Scientist: What surface does this binder cover on urease subunit gamma?

The target sequence is: MNLTPREKDKLLISMAAMVARRRLERGVKLNHPEAIALITDFVVEGARDGRSVAELMEAGAHVLTRDQVMEGIAEMIHDIQIEATFPDGTKLVTVHEPIR

The starting minibinder, 72 residues long, is: MSREDLVDLLFDGNDLAQEMAGGSEDSKEDYAEELKDAIRDFLINKEGVSEEEFDEAYAEGKRLYEEWAAAQ

Predicted starting complex, target first:
């Protein structure tokens, strides 16, 4: 079995999100890459589940709140653009102001 | 999965762990171990990689990452 570069990226994001979630559960405020990983993984998994682009754009902005991340992280992340594979094809999902 | 593919993945995994750790030695060490364990579990249980294949590729990927990082 061979993984494409895109599949390797998605695998690493999924693993990073698992690790970041464990930190979140311990009450640790997340840094920039941890926040990105959790939101990205949410969108990627939602796309595989067949949720719509519109639904994921909205729901992705409710994955993390401002008090779950380190000071300044919410302001650093204006948009997250995620290329996600849906049952009917690969589409771009953009989550605007993802941490509120 | 070829050995080269595994080494490349695990090189990238070490780089990601450093980026995510945020600078704390304790956090960094915990991150690296947790990320390694998650990747290992997926590769062995879902992709049919043996423990020996993983251990060899992880050691080489980590070594290559550390050499690259020291040169920056």
């Amino acid at each position: 079995m061979n993984l494409t570069p895109r599949e390797k990226d998605k695998l690493l994001i999924s693993m990073a999100a698992m690790v970041a979630r464990r930190r979140l559960e311990r009450g640790v405020k997340l840094n920039h890459p941890e926040a990105i990983a959790l939101i990205t993984d949410f969108v990627v998994e939602g796309a595989r589940d067949g949720r719509s682009v519109a639904e994921l754009m909205e729901a992705g902005a409710h994955v993390l709140t401002r008090d779950q991340v380190m000071e300044g992280i919410a302001e650093m992340i204006h948009d997250i653009q995620i290329e996600a594979t849906f049952p009917d094809g690969t589409k771009l999902v953009t989550v605007h102001e993802p941490i509120r | 999965m070829s050995r080269e593919d595994l080494v490349d993945l695990l090189f990238d995994g070490n780089d990601l762990a450093q980026e995510m750790a945020g600078g704390s030695e304790d956090s960094k060490e915990d991150y690296a171990e947790e990320l390694k364990d998650a990747i290992r579990d997926f590769l062995i249980n879902k992709e049919g990689v043996s423990e020996e294949e993983f251990d060899e590729a992880y050691a080489e990927g980590k070594r290559l990452y550390e050499e690259w990082a020291a040169a920056q």

Colleague: It covers a mostly helical face, where target L11, L12, M15, A16 and V19 form a hydrophobic strip bordered by charged K8, R22, R23, R26 and E34. The binder lays its first two helices across it. All structures and binding outcomes here are predicted, and none is measured.

Scientist: Take each design against the best so far, the parent sequence. Does M20W hurt binding?

Colleague: Yes, it's predicted to hurt. M20, on helix 1, rests against target A16, P33 and E34 and makes a backbone hydrogen bond to N31. With tryptophan the binder has no reliable placement, perhaps because the rigid ring is too bulky.

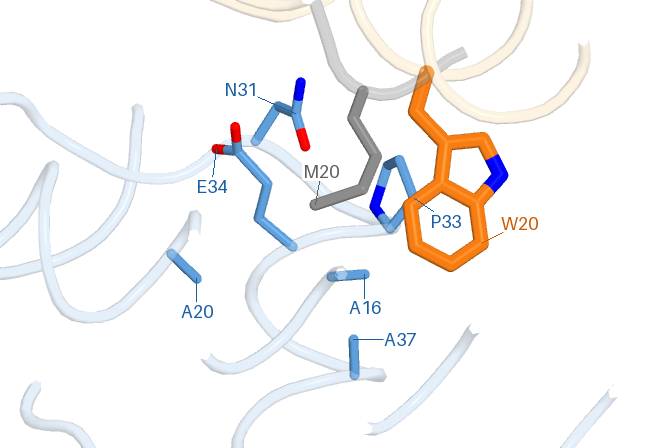
M20W is shown with the old side chain gray, the new one orange, and target residues including A16, P33 and E34 blue. In every panel, a dashed line is a polar contact in that particular model; the text follows the consensus of the predictions, so the two can differ.

Scientist: Would the D5E design bind more weakly than the parent sequence, or more strongly?

Colleague: Probably neither; the predictions are roughly equal. This helix 1 position trades a salt bridge with target K8 for contact with N2, so that bridge seems dispensable. D5 stays.

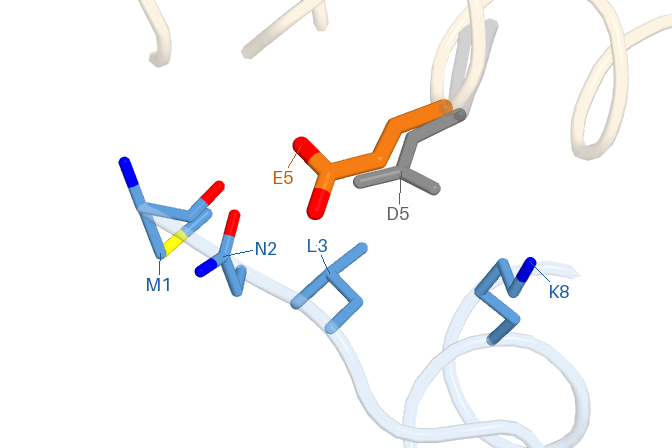
D5E is shown with target N2 and K8.

Scientist: Is the E47I design worse at binding?

Colleague: No, they're predicted to be comparable. Either side chain on helix 2 touches target M1, suggesting that the charge matters little. E47 stays.

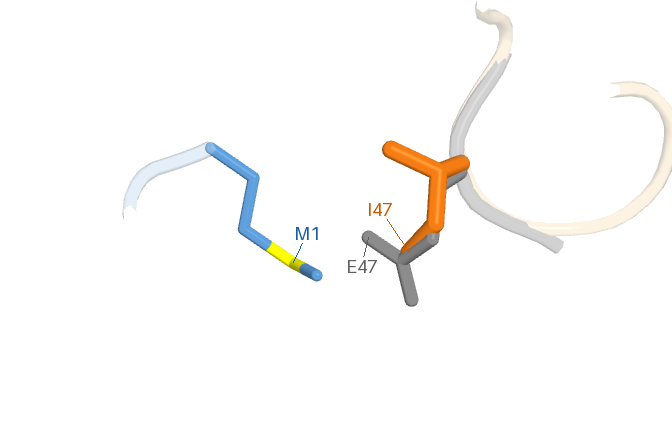
E47I is shown with target M1.

Scientist: Would F42H hurt how this binder sticks?

Colleague: No, it's expected to help, actually, and this becomes the parent sequence. Histidine is smaller and more polar, but both rings lie against target L11 and M15 from helix 2, so the contacts don't explain the gain.

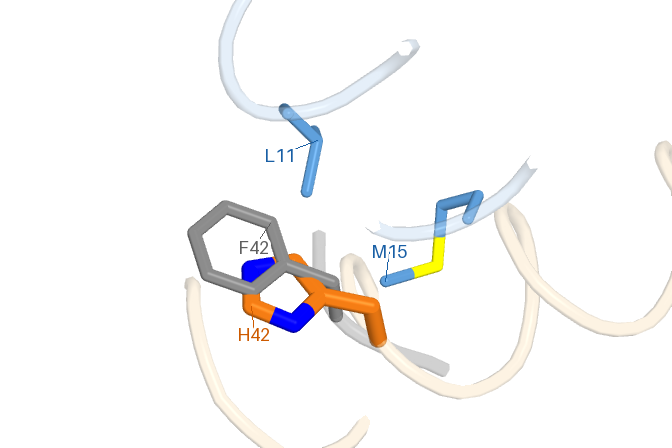
F42H is shown with target L11 and M15.

Scientist: Does E19L+D26Y make this a better binder?

Colleague: No, a worse one in the prediction. On helix 1, E19 touches target M1, whereas leucine only grazes N31 and P33. On helix 2, D26 has a salt bridge with target R23; tyrosine instead leans on R23 and hydrogen-bonds to R26. Losing the charge pair may cost something, but either replacement could be responsible.

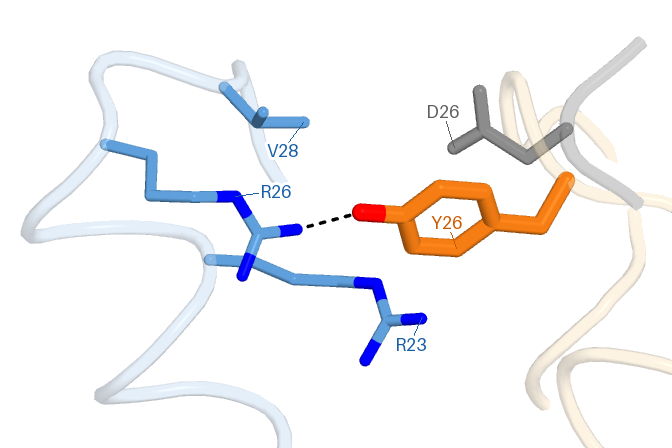
D26Y is shown with target R23, R26 and V28.

Scientist: Does M20Y+E34F improve binding, or is it a liability?

Colleague: It's predicted to be a serious liability. In the parent sequence, M20 meets target A16 and P33, while binder E34, on helix 2, touches target V19 and pairs with R22. The new design has no trustworthy pose from which to read contacts. Crowding at position 20 would echo the tryptophan result, though the lost acid may also matter.

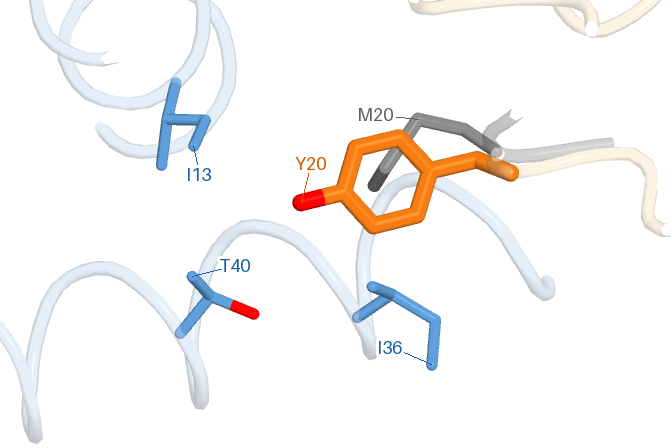
M20Y is shown with the old binder laid onto the new pose, alongside target I13, I36 and T40.

Scientist: Does L16H+Y31I hurt binding?

Colleague: Yes, predicted binding falls. L16, on helix 1, contacts target L3 and L12, while the more polar histidine meets A16 instead. Y31, on helix 2, spans target V19, R23 and E34 and hydrogen-bonds to that glutamate. Isoleucine has no hydroxyl and keeps only the R23 contact. Both losses plausibly contribute.

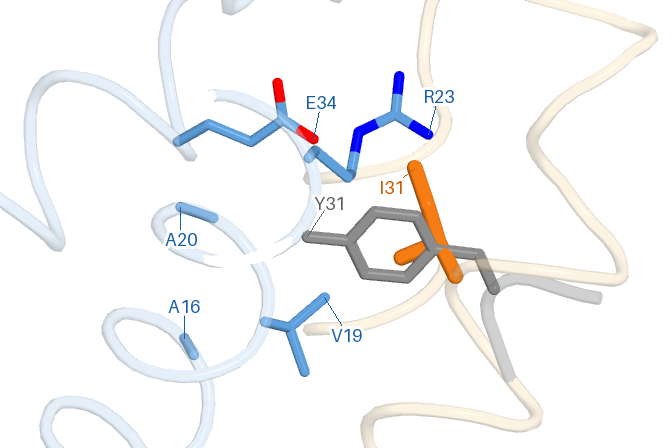
Y31I is shown with target V19, R23 and E34.

Scientist: Would E34Y+H42K bind more weakly or more strongly?

Colleague: Much more weakly, according to the prediction. The replacements remove the acid that pairs with target R22 and the ring that covers L11 and M15, and the binder's position becomes uncertain. Lysine may suit that greasy patch poorly, but its effect isn't isolated.

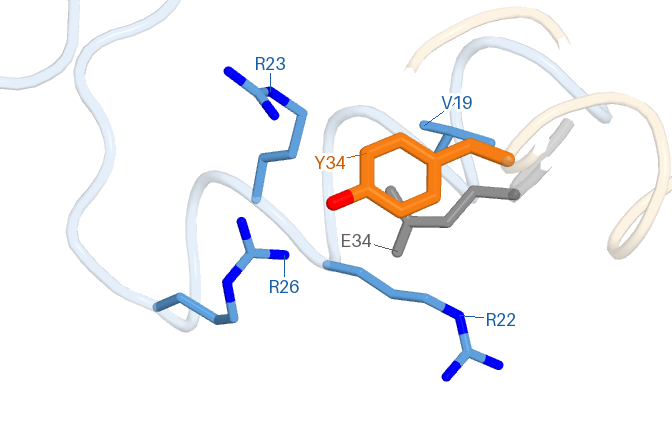
Binder E34Y is shown with target V19, R22, R23 and R26.

Scientist: Is E33A+I39F worse at binding than the parent sequence?

Colleague: No, it's predicted to be far better, and both helix 2 replacements carry forward. I39 touches target M15, while the larger phenylalanine reaches L12 too. Binder D12 also gains a salt bridge with target K8 and contact with L12, and binder L35 reaches target V19. Position 33 has no consistent target contact before or after. Fuller coverage of the hydrophobic strip is a likely explanation, though this pair alone can't assign the credit.

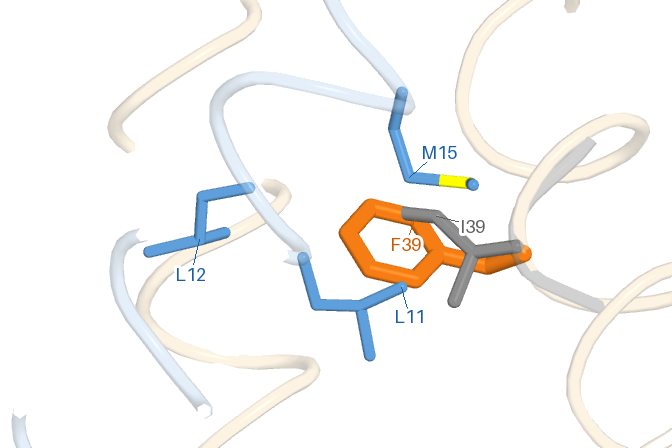
I39F is shown with target L11, L12 and M15.

Scientist: Would F39L hurt how it sticks?

Colleague: Yes, it's predicted to hurt a great deal. Leucine still touches target L12 and M15, but binder D12 loses target L12, and binder L35 loses target V19. Those contacts arrive with the previous pair, so the ring may help seat both helices. With A33 unchanged, this isolates the value of F39.

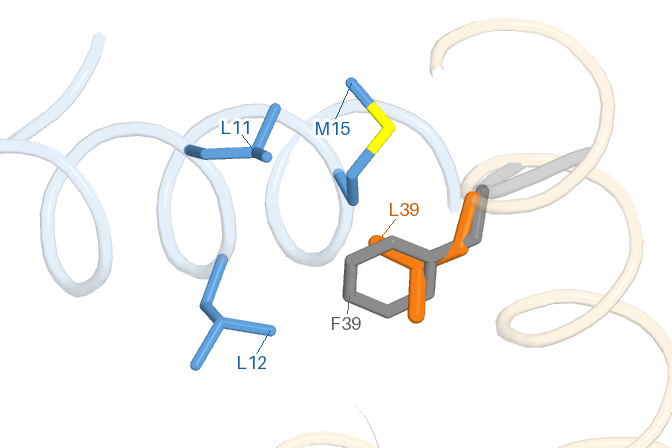
F39L is shown with target L11, L12 and M15.

Scientist: Does D12Q+E34D make it a better binder?

Colleague: No, its computed binding is about the same, and neither is kept. Glutamine on helix 1 holds on to target L12 but gives up the K8 salt bridge. The shorter acid at binder position 34 still touches target V19 and pairs with R22 instead of R23 and R26. The arginine cluster seems to offer alternative partners.

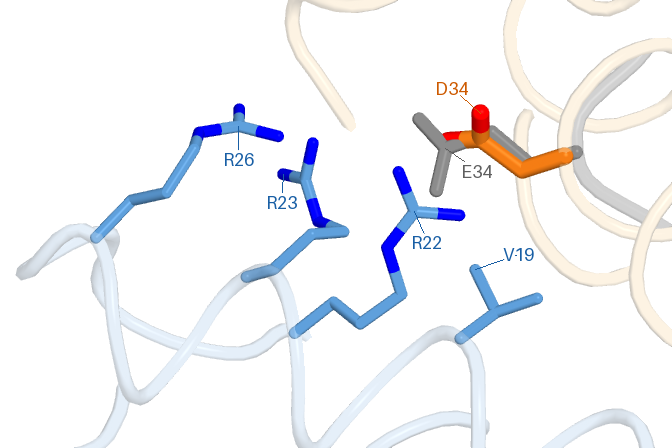
Binder E34D is shown with target V19, R22, R23 and R26.

Scientist: Does going back with H42F improve binding, or is it a liability?

Colleague: Neither; it's predicted to be neutral. Both rings again cover target L11 and M15. Histidine stays, but its earlier advantage doesn't show in this background, so it may depend on the surrounding residues.

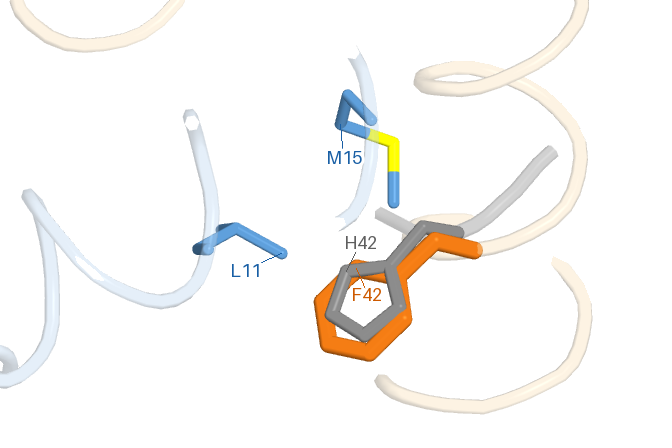
H42F is shown with target L11 and M15.

Scientist: Does Y31K+F39L hurt binding?

Colleague: Yes, modelled binding drops sharply. Lysine forms a salt bridge with target E34, but loses tyrosine's contact with V19 and puts a positive charge beside R23. Leucine keeps target L12 and M15, yet is already costly alone, so lysine's share is unclear.

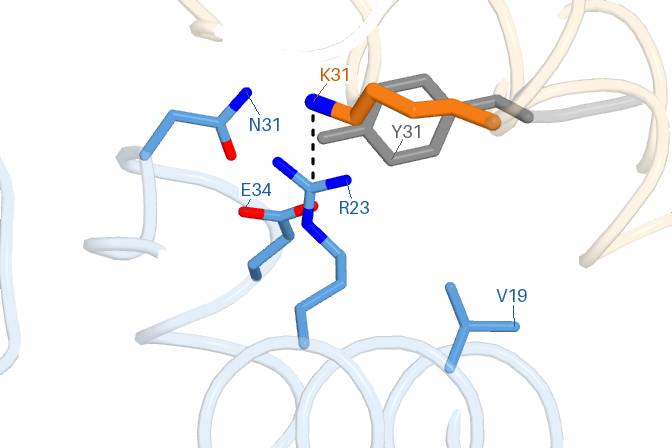
Y31K is shown with target V19, R23 and E34.

Scientist: Would M20L bind more weakly or more strongly?

Colleague: Slightly more weakly, the prediction suggests. Leucine retains target A16 and the backbone hydrogen bond to N31, but touches P33 in place of V19. Flexible, unbranched methionine may fit a little better, with a similarly sized side chain tolerated more readily than a large ring.

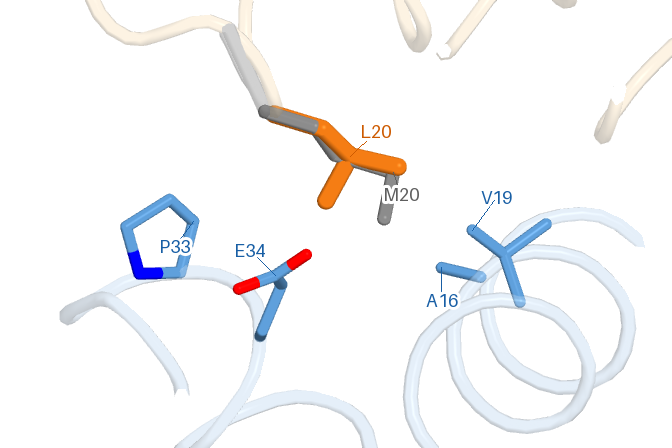
M20L is shown with target A16, V19 and P33.

Scientist: Is the D12E design worse at binding?

Colleague: No, the two are comparable in the prediction. Either acid touches target K8 and L12 and forms the K8 salt bridge, so the extra length seems to add little. D12 stays.

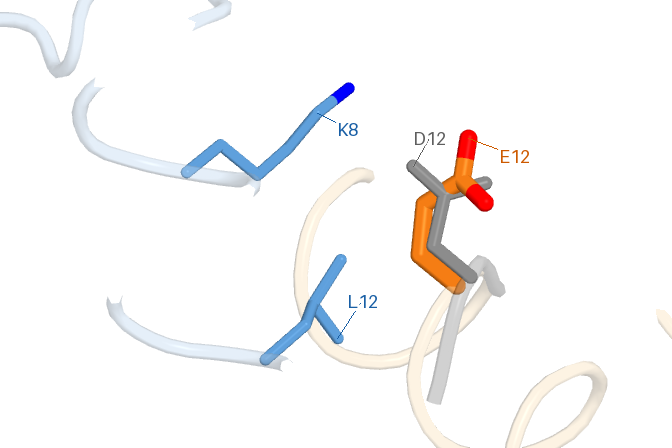
D12E is shown with target K8 and L12.

Scientist: Would D12K+Y31H hurt how it sticks?

Colleague: Yes, it's expected to hurt badly. Lysine still touches target L12, but replaces the attraction to K8 with a nearby like charge. Histidine preserves the hydrogen bond to target E34 while losing tyrosine's packing against V19, R23 and E34. Repulsion and poorer coverage could both contribute.

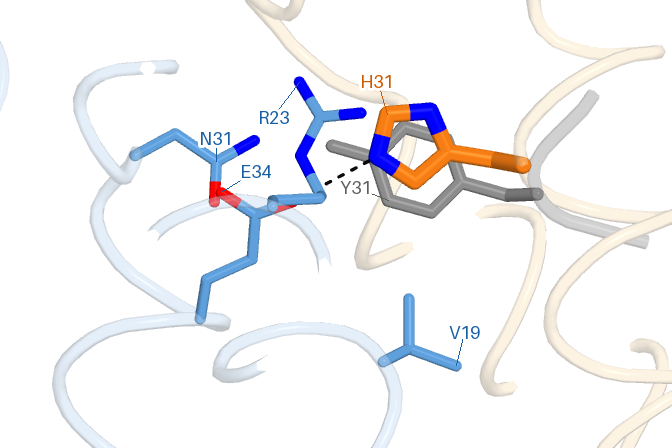
Y31H is shown with target V19, R23 and E34.

Scientist: Does Y31K alone make it a better binder?

Colleague: No, it's predicted to be a worse one. Again lysine pairs with target E34, sits near positive R23 and loses V19. The salt bridge apparently can't make up for tyrosine, which offers a broad ring and a hydrogen bond without a charge.

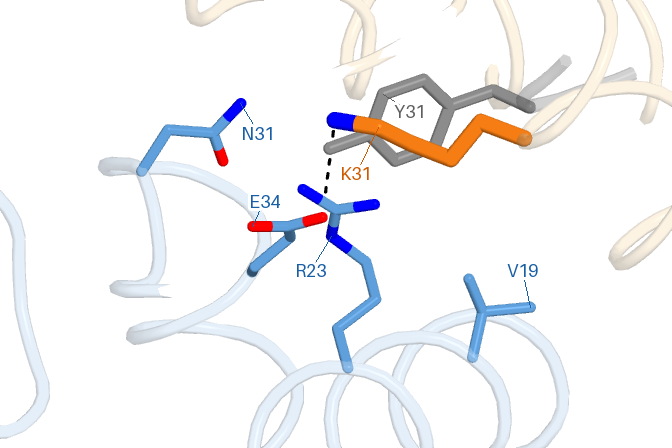
Y31K is shown with target V19, R23, N31 and E34.

Scientist: Does A38V improve binding, or is it a liability?

Colleague: It slightly improves predicted binding and joins the parent sequence. Alanine on helix 2 reaches only target M15, while valine also meets M18 and V19, probably filling spare room over the hydrophobic strip. Nearby, binder D37 gains a salt bridge with target R22, and binder E34 loses one with target R23.

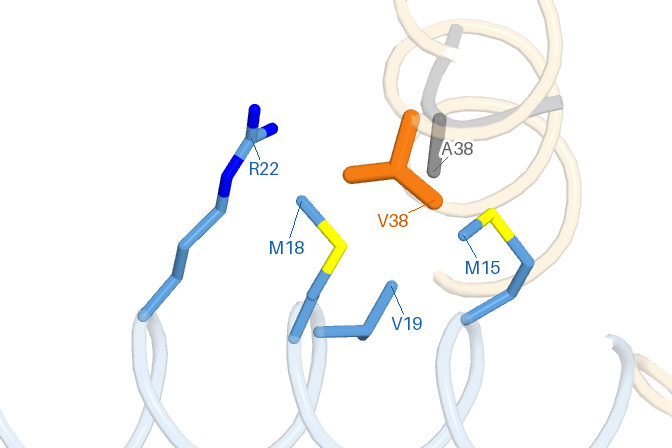
A38V is shown with target M15, M18, V19 and R22.

Scientist: Does E19D+F39L hurt binding?

Colleague: Yes, it's predicted to hurt, so neither is kept. Either acid at binder position 19 merely brushes target P33. Leucine at 39 keeps target M15 but loses L12, and helix 1 loses some contact with target L12 and A16. F39L is the likelier cause, given its effect alone.

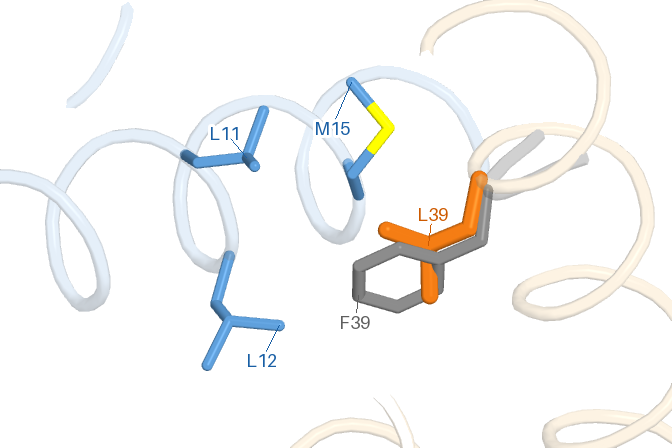
F39L is shown with target L11, L12 and M15.

Scientist: Which design comes out best overall?

Colleague: The one carrying E33A+A38V+I39F+F42H. It is predicted to bind far better than the start, with a confidently modelled interface.

Its sequence is: MSREDLVDLLFDGNDLAQEMAGGSEDSKEDYAAELKDVFRDHLINKEGVSEEEFDEAYAEGKRLYEEWAAAQ

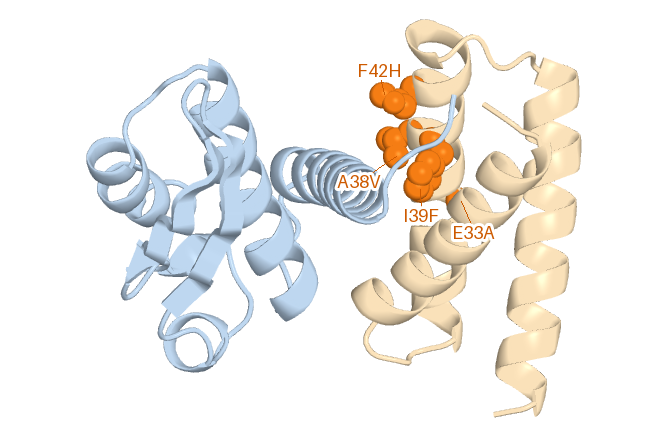
The whole final complex is shown with the target pale blue, the binder pale orange, and side chains that differ from the start as orange spheres.

Scientist: So what does this target want from a binder?

Colleague: The predictions favor close hydrophobic coverage of its central strip. On binder helix 2, that means phenylalanine at 39 over target L12 and M15, with a small benefit from valine at 38, and either histidine or phenylalanine at 42. Tyrosine at 31 suits the boundary, covering target V19 and hydrogen-bonding to R23 and E34. Binder L9, L16 and L35 complete the nonpolar face, along with position 20, where methionine is slightly preferred to leucine.

The rim appears more forgiving. Binder acids at 12, 34 and 37 pair with target K8, R22 and R26, but individual salt bridges can shift or vanish with little predicted effect. The predictions argue against large rings at binder position 20, shrinking F39 to leucine, and giving up Y31. They also suggest caution with positive charges beside target K8 or R23.